# Fitting an antibody to a DnaA N-terminal domain-containing protein

How can one binder accommodate acidic side chains, exposed hydrophobic groups and bare backbone, all close together? Burying a carboxylate or a peptide group costs water interactions that need replacing, while nonpolar surface calls for a close fit. This site on a bacterial DnaA N-terminal domain-containing protein poses both problems. Nothing here was measured: the structures and all effects on binding are computed.

Target sequence: MSESITLNLPYDLADSEWAKVTAVYESMGDWVPGQAVACWFGPLDSSNFVAASVEPSGLLLEGNVDPLLFRGWVTKLCAKLTLALGREVYDAEV

Starting antibody Fv: VH: EVQLVQSGAEVKKPGSSVKVSCKASGGTFRDSAISWVRQAPGQGLEWMGVIVPYNDATNYAQKFQGRVTITADESTSTAYMELSSLRSEDTAVYYCARALAYVSPRHLIYWGQGTLVTVSS VL: NFMLTQPHSVSESPGKTVTISCTRSSGSIGRRFVQWYQQRPGSAPTTVIYEMNKRPSGVPDRFSGSIDSSSNSASLTISGLKTEDEADYYCQSYEVLFVVVVFGGGTKLTVL

A model of the two together, with the target as the first chain:
Amino acid sequence: MSESITLNLPYDLADSEWAKVTAVYESMGDWVPGQAVACWFGPLDSSNFVAASVEPSGLLLEGNVDPLLFRGWVTKLCAKLTLALGREVYDAEV
Amino acid sequence: EVQLVQSGAEVKKPGSSVKVSCKASGGTFRDSAISWVRQAPGQGLEWMGVIVPYNDATNYAQKFQGRVTITADESTSTAYMELSSLRSEDTAVYYCARALAYVSPRHLIYWGQGTLVTVSS
Amino acid sequence: NFMLTQPHSVSESPGKTVTISCTRSSGSIGRRFVQWYQQRPGSAPTTVIYEMNKRPSGVPDRFSGSIDSSSNSASLTISGLKTEDEADYYCQSYEVLFVVVVFGGGTKLTVL
């Protein structure tokens, strides 16, 4: 497994802000449509996937994926979320 | 104000199917998830499955896989649960519940009034 | 998967405080949101706590929720007990990677 990072996105954003988050999700490469949870690269719990969920500590990204690919992908996600939301989005553990 | 109104009680014979409806009003139907939960007499709550109306994605508890089908009609803001091959142990009150959306956890979970399904010969 | 374990029953006198525990068998309790539901006899469940410790509109502030990482548990605390609080109480959590919703076994609260 397993790669994991929590981003500093609070769970109580306004609905209009969540709509922007969803648009960013769908704009990332390798988006997997038709899943009950936002995911990329493959379906949940496949050999190669990333899933997103809103959790008490922030936006959790977790999956089974090459570590270097994951870091590059997360860096892109953070940049897109920062631009879309007008707030800096980064690793919540920094 | 969010309300979930379910269809009325049903009496079914073993081997048949039942389809329960759950009409939502208030809030935005496509922004939440609709779960189905049952409660046999004197027992606790048992999750059966969920649908996300946004994309019609479903997931079912392993116990019900193959017997349950959950659907949604966004145009009428109505979710449906169909349980097939009924047995006497399927006698229960069936609830729909509006669960938190996986991208927006702010929504409260609201419950329908329940639908009694009795399976008897 | 995981389980949520609650005591089968608790009882306490009107005006006192009761705490109902909900222990998660695997995975950290604090990584996922916890909800609490009240079910009076013959009625549908209603939400009394969501997102760990928040109350829906209309739920009195004598209902509170908390977590304890060391025991891997959530708690529902009801202070100033009233006879109308007599009900079954269920905790609920989830797991994302299996798309699973799990309820605790339920706790019968008796107010004597």

The prefixes H: and L: mark the binder's heavy and light chains, and target residues have no prefix. Numbering is sequential along each chain, not by an antibody scheme. Each mutant is made from and compared with the current lead, initially the starting design.

## The light chain beside the acidic strands

What does L:M52→N do in CDR-L2?

Prediction: The calculation is indifferent, and the current lead stays. Both methionine and the smaller, polar asparagine only graze P56. The pose shifts, taking H:P105 off W18 and V54 and breaking the salt bridge from H:R106 to D15, at no evident net cost.

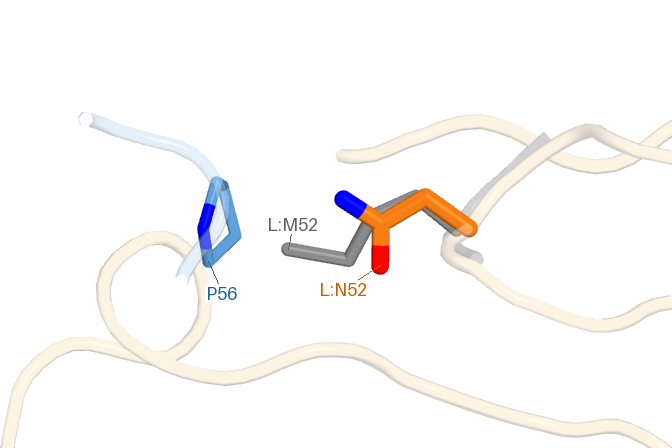
L:M52→N beside P56, with the old side chain gray, the new one orange and target residues blue, as in every close-up. Each close-up shows one of several predicted models, with close polar atoms joined by dashes; the description keeps to bonds found in a majority of the models.

How does L:R31→G/L:R32→G fare in CDR-L1?

Prediction: It comes out about level and is not kept. L:R31 only brushes the target, but L:R32 gives up salt bridges to E55 and E62. In the shifted pose, H:R106 switches from D15 to E55, H:Y102 meets T22, and H:V103 replaces H:P105 against W18. These new contacts may offset the loss.

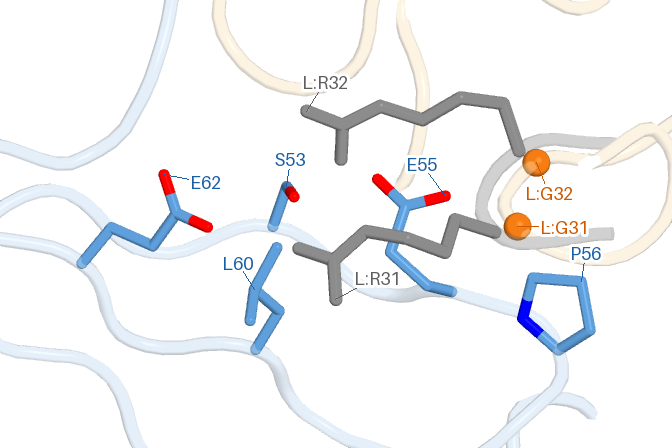
L:R31→G/L:R32→G near S53, E55, P56, L60 and E62.

What follows from L:F33→M in the same loop?

Prediction: The calculation disfavors it, so phenylalanine stays. The ring lies against Y11, E55 and P56. Methionine reaches these and V54 too, but a flexible chain may fill the space less well than a flat ring. The pose also shifts, although the resulting losses at H:P105 and H:R106 occur in the neutral mutants as well.

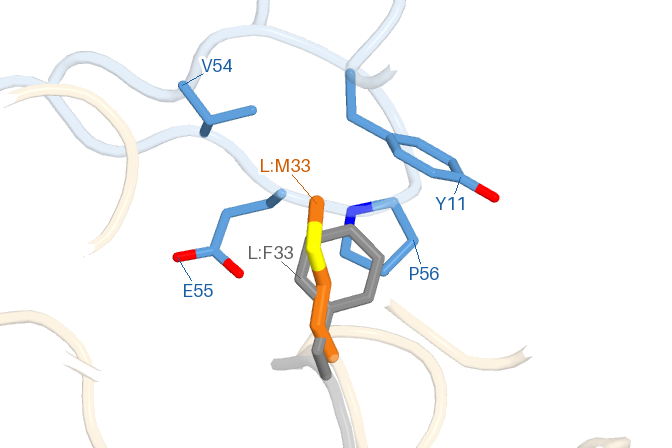
L:F33→M among Y11, V54, E55 and P56.

## CDR-H2 and the light-chain loops

What happens with H:N55→R/L:R31→K, a change in each chain?

Prediction: This pair is favored and becomes the current lead. In CDR-H2, H:N55 hydrogen-bonds to the backbone of Q35, whereas the longer arginine lies along Q35 and V37. L:K31 remains at the fringe of E55 and P56. As the pose adjusts, H:A57 meets G34 and H:V103 takes over W18 from H:P105, while H:R106 lets go of D15. The contacts change more at H:55, but neither change is tested alone, so the credit belongs to the pair.

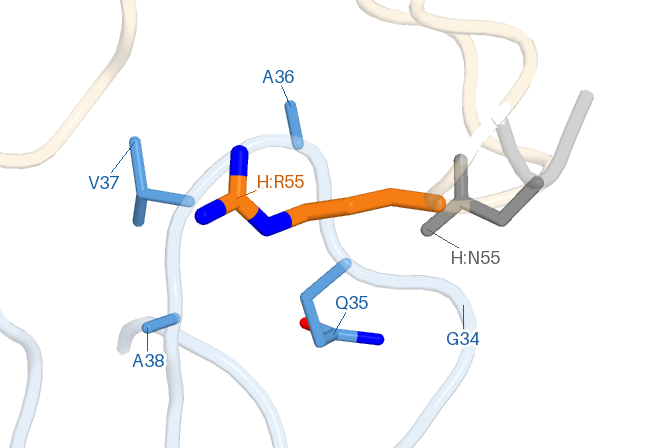
H:N55→R along the target loop from G34 to A38.

How is a positive charge received in CDR-L3, with L:Y94→R?

Prediction: There is no clear preference, and tyrosine is retained. L:Y94 rests against E55 and hydrogen-bonds to it. Arginine offers a salt bridge to E55 and a hydrogen bond to the V54 backbone instead. The cost of stripping water from a charge may cancel what the pairing earns.

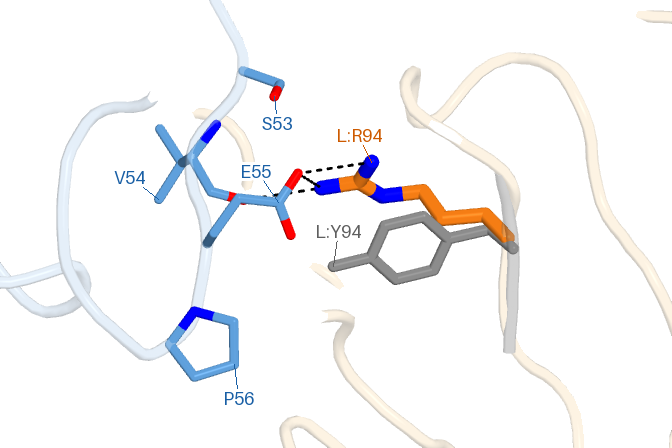
L:Y94→R beside S53, V54, E55 and P56.

And L:V96→S, further along that loop?

Prediction: The mutant ranks alongside the current lead and is set aside. Valine's nonpolar contact with L60 gives way to a hydrogen bond from serine to E62, apparently an even trade where hydrophobic and acidic surfaces adjoin.

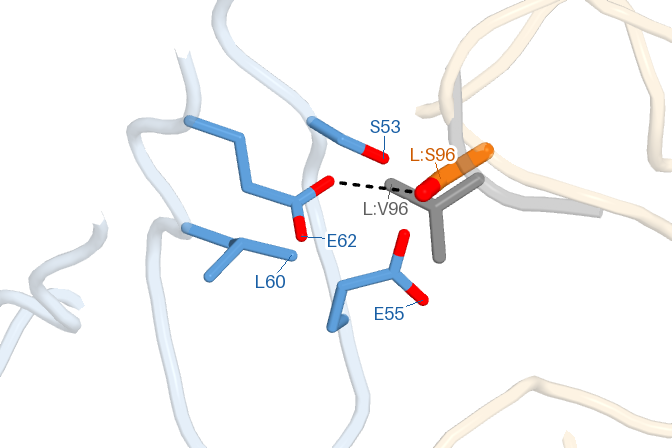
L:V96→S near S53, E55, L60 and E62.

Where does L:K31→N/L:F33→W leave the design?

Prediction: It is strongly disfavored by the calculation and is dropped. Position L:31 stays marginal to the interface. Tryptophan keeps the contacts with Y11, E55 and P56 and adds a hydrogen bond to the V54 backbone, while H:A57 loses A36. The larger ring may strain the fit, but the contacts do not explain so large a penalty.

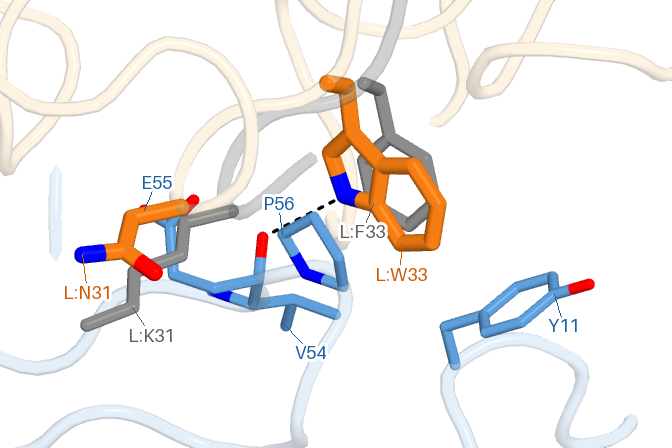
L:K31→N/L:F33→W with Y11, V54, E55 and P56.

What if the tryptophan has another partner, as in H:R55→L/L:F33→W?

Prediction: The calculation strongly disfavors this pair too, and the current lead holds. Where arginine touches Q35 and V37, leucine adds W31, A36 and a backbone-to-backbone hydrogen bond with G34. L:W33 makes the same contacts as before. As the shared change, tryptophan is the likelier cause, though it is never tested alone. More contacts need not mean stronger predicted binding.

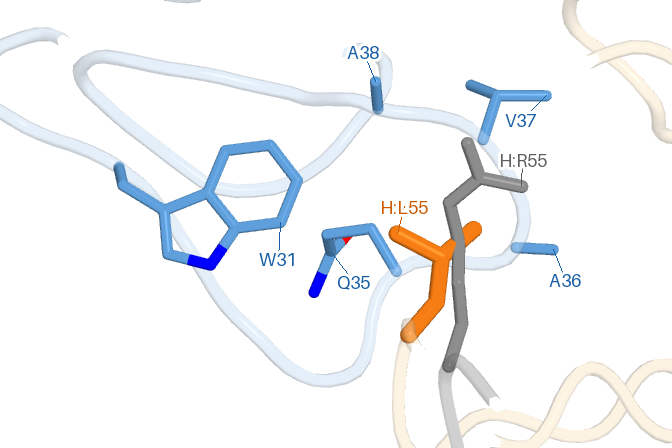
H:R55→L near W31, Q35, A36, V37 and A38.

## The heavy chain at the helix and adjoining loop

What does H:L100→Y do in CDR-H3?

Prediction: The calculation favors it, and it joins the current lead. Leucine has no lasting contact with the target. Tyrosine reaches the helix, lying against D15 and W18 and hydrogen-bonding to the D15 backbone. Its long ring with a polar tip probably spans a gap that leucine cannot. Elsewhere, H:Y102 gains A19, H:P105 gains V37 and L:F33 gains V54, while L:E51 leaves Y11.

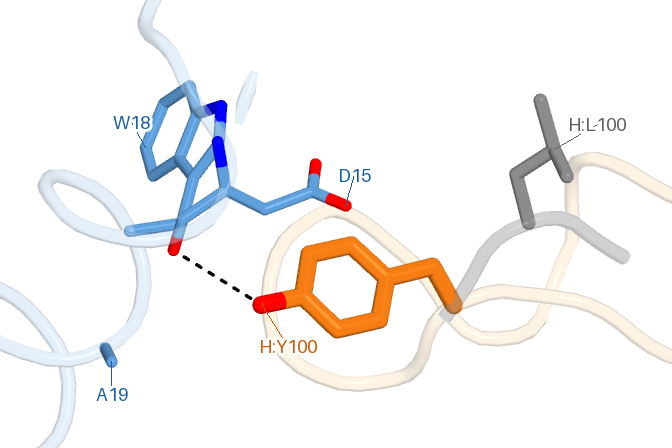
H:L100→Y beside D15, W18 and A19.

What comes of removing a nearby hydroxyl with H:Y102→F?

Prediction: Neither version is clearly favored, so tyrosine remains. It covers W18, A19 and T22, whereas phenylalanine keeps only W18, and H:Y100 loses its hold on D15. New salt bridges from L:K31 and L:R32 to E62 may compensate across the interface.

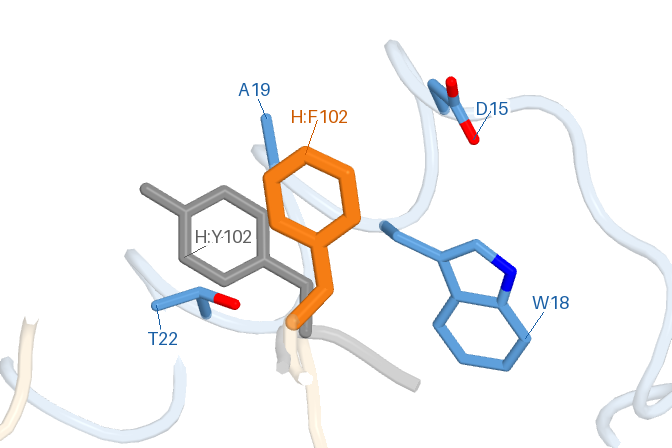
H:Y102→F near D15, W18, A19 and T22.

How does an aromatic ring fare in CDR-H2, with H:R55→Y?

Prediction: It is disfavored, and arginine is kept. In the current lead, H:R55 lies against V37 and A38, hydrogen-bonds to the A36 backbone and pairs its own backbone with that of G34. Tyrosine exchanges all this for contact with W31. H:Y54 moves from T22 to E26 and L:R32 gains E62, but H:A57 loses A36 and H:Y100 loses its bond to D15. The ring seems less able to follow the target loop.

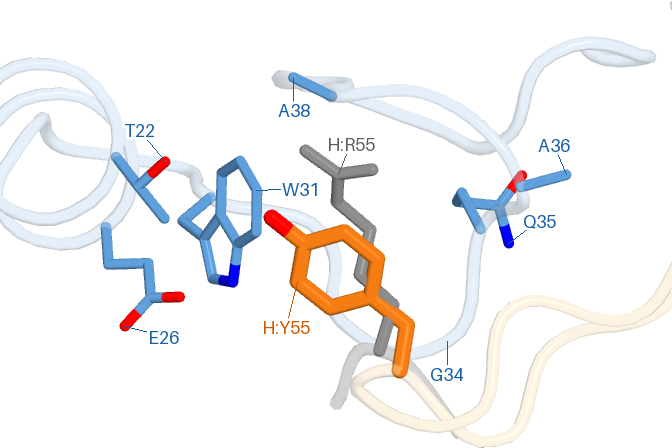
H:R55→Y with T22, E26, W31, G34, Q35, A36 and A38.

What is the effect of H:R106→F in CDR-H3?

Prediction: This mutant is favored by the calculation and takes over as the current lead. Arginine at this stage hydrogen-bonds to S53 but has no salt bridge, while phenylalanine settles against V37. Replacing an unpaired charge with a nonpolar contact plausibly helps. So may the light chain's response: L:K31 and L:R32 pair with E62, and L:R32 takes up S53. In exchange, H:R55 loses V37, H:A57 loses G34 and H:Y100 loses W18.

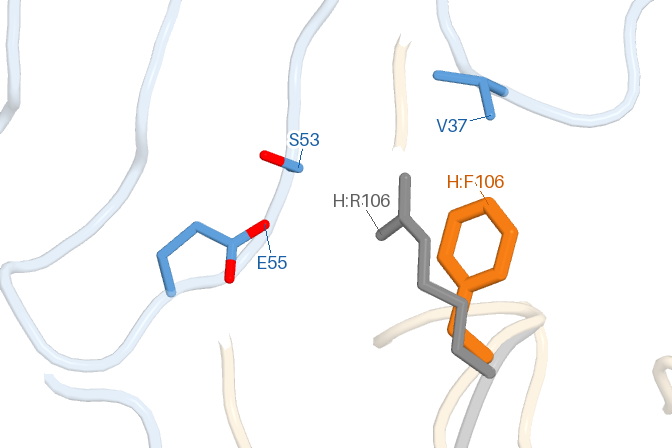
H:R106→F near V37, S53 and E55.

## The light-chain rim

With these contacts in place, what does L:R32→N do?

Prediction: The ranking hardly moves, and arginine stays. Its salt bridges to E55 and E62 and its hydrogen bond to S53 give way to a hydrogen bond from asparagine to E55. As with the earlier glycines, the salt bridges seem to bring little net benefit, perhaps because water competes for the charges.

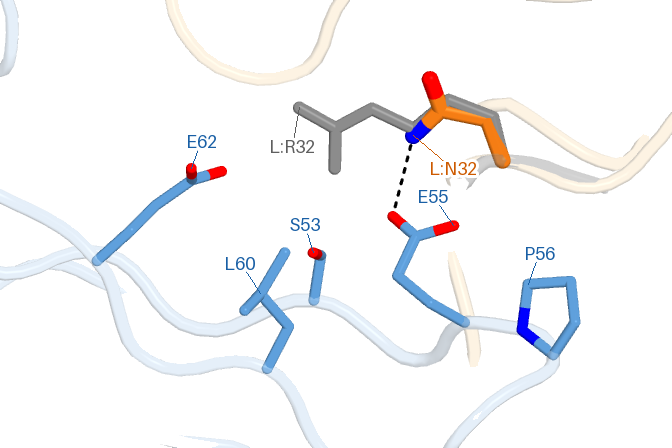
L:R32→N beside S53, E55, P56, L60 and E62.

How about a larger side chain in CDR-L2, with L:N53→Y?

Prediction: The calculation treats it as neutral, and it is not adopted. Asparagine only skims Y11, and tyrosine finds no consistent partner, so the added ring appears to go unused.

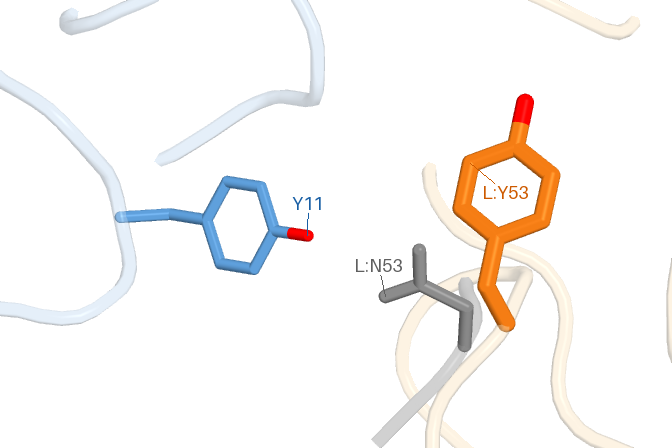
L:N53→Y near Y11.

What does an extra charge do in CDR-L1, with L:G30→R?

Prediction: It is neither favored nor disfavored, leaving the current lead unchanged. Both residues make only glancing contact with P56, and arginine forms no salt bridge despite the target's acidity.

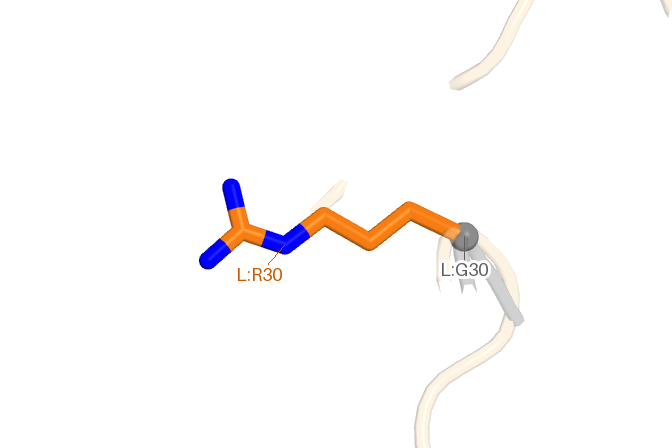
L:G30→R, with no target residue close enough to be drawn.

## The whole interface

The best design overall carries H:N55→R/H:L100→Y/H:R106→F/L:R31→K. The calculation strongly favors it over the start, and its interface is predicted with confidence.

Final sequence: VH: EVQLVQSGAEVKKPGSSVKVSCKASGGTFRDSAISWVRQAPGQGLEWMGVIVPYRDATNYAQKFQGRVTITADESTSTAYMELSSLRSEDTAVYYCARAYAYVSPFHLIYWGQGTLVTVSS VL: NFMLTQPHSVSESPGKTVTISCTRSSGSIGKRFVQWYQQRPGSAPTTVIYEMNKRPSGVPDRFSGSIDSSSNSASLTISGLKTEDEADYYCQSYEVLFVVVVFGGGTKLTVL

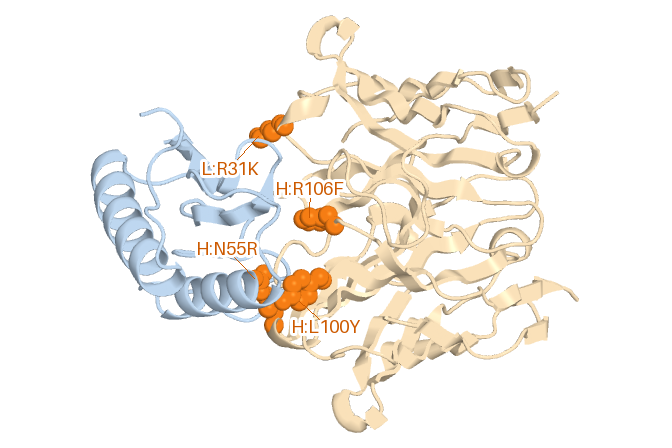
The final complex, with the target pale blue, the binder pale orange and side chains that differ from the start as orange spheres.

What, then, does this target want from a binder? The predictions favor a heavy chain that covers both the helix and the G34 to A38 loop. At the helix, they prefer a long aromatic hydrogen-bond donor, H:Y100, reaching D15, with H:V103 and either tyrosine or phenylalanine at H:102 against W18. At the loop, they prefer a nonpolar ring at H:106 against V37, and a flexible arginine at H:55 that can bond to the backbone.

On the light chain, they favor phenylalanine at L:33, set among Y11, V54, E55 and P56. The partners of E55 and E62 are more forgiving: L:32 accepts arginine or asparagine, L:94 tyrosine or arginine, and L:96 valine or serine.

The changes to avoid are tyrosine at H:55, methionine at L:33 and probably tryptophan there too. Extra charge at L:30 or bulk at L:53 brings no predicted gain. Acidic as this site is, its modelled binding appears to depend more on well-fitted side chains and backbone hydrogen bonds than on additional salt bridges.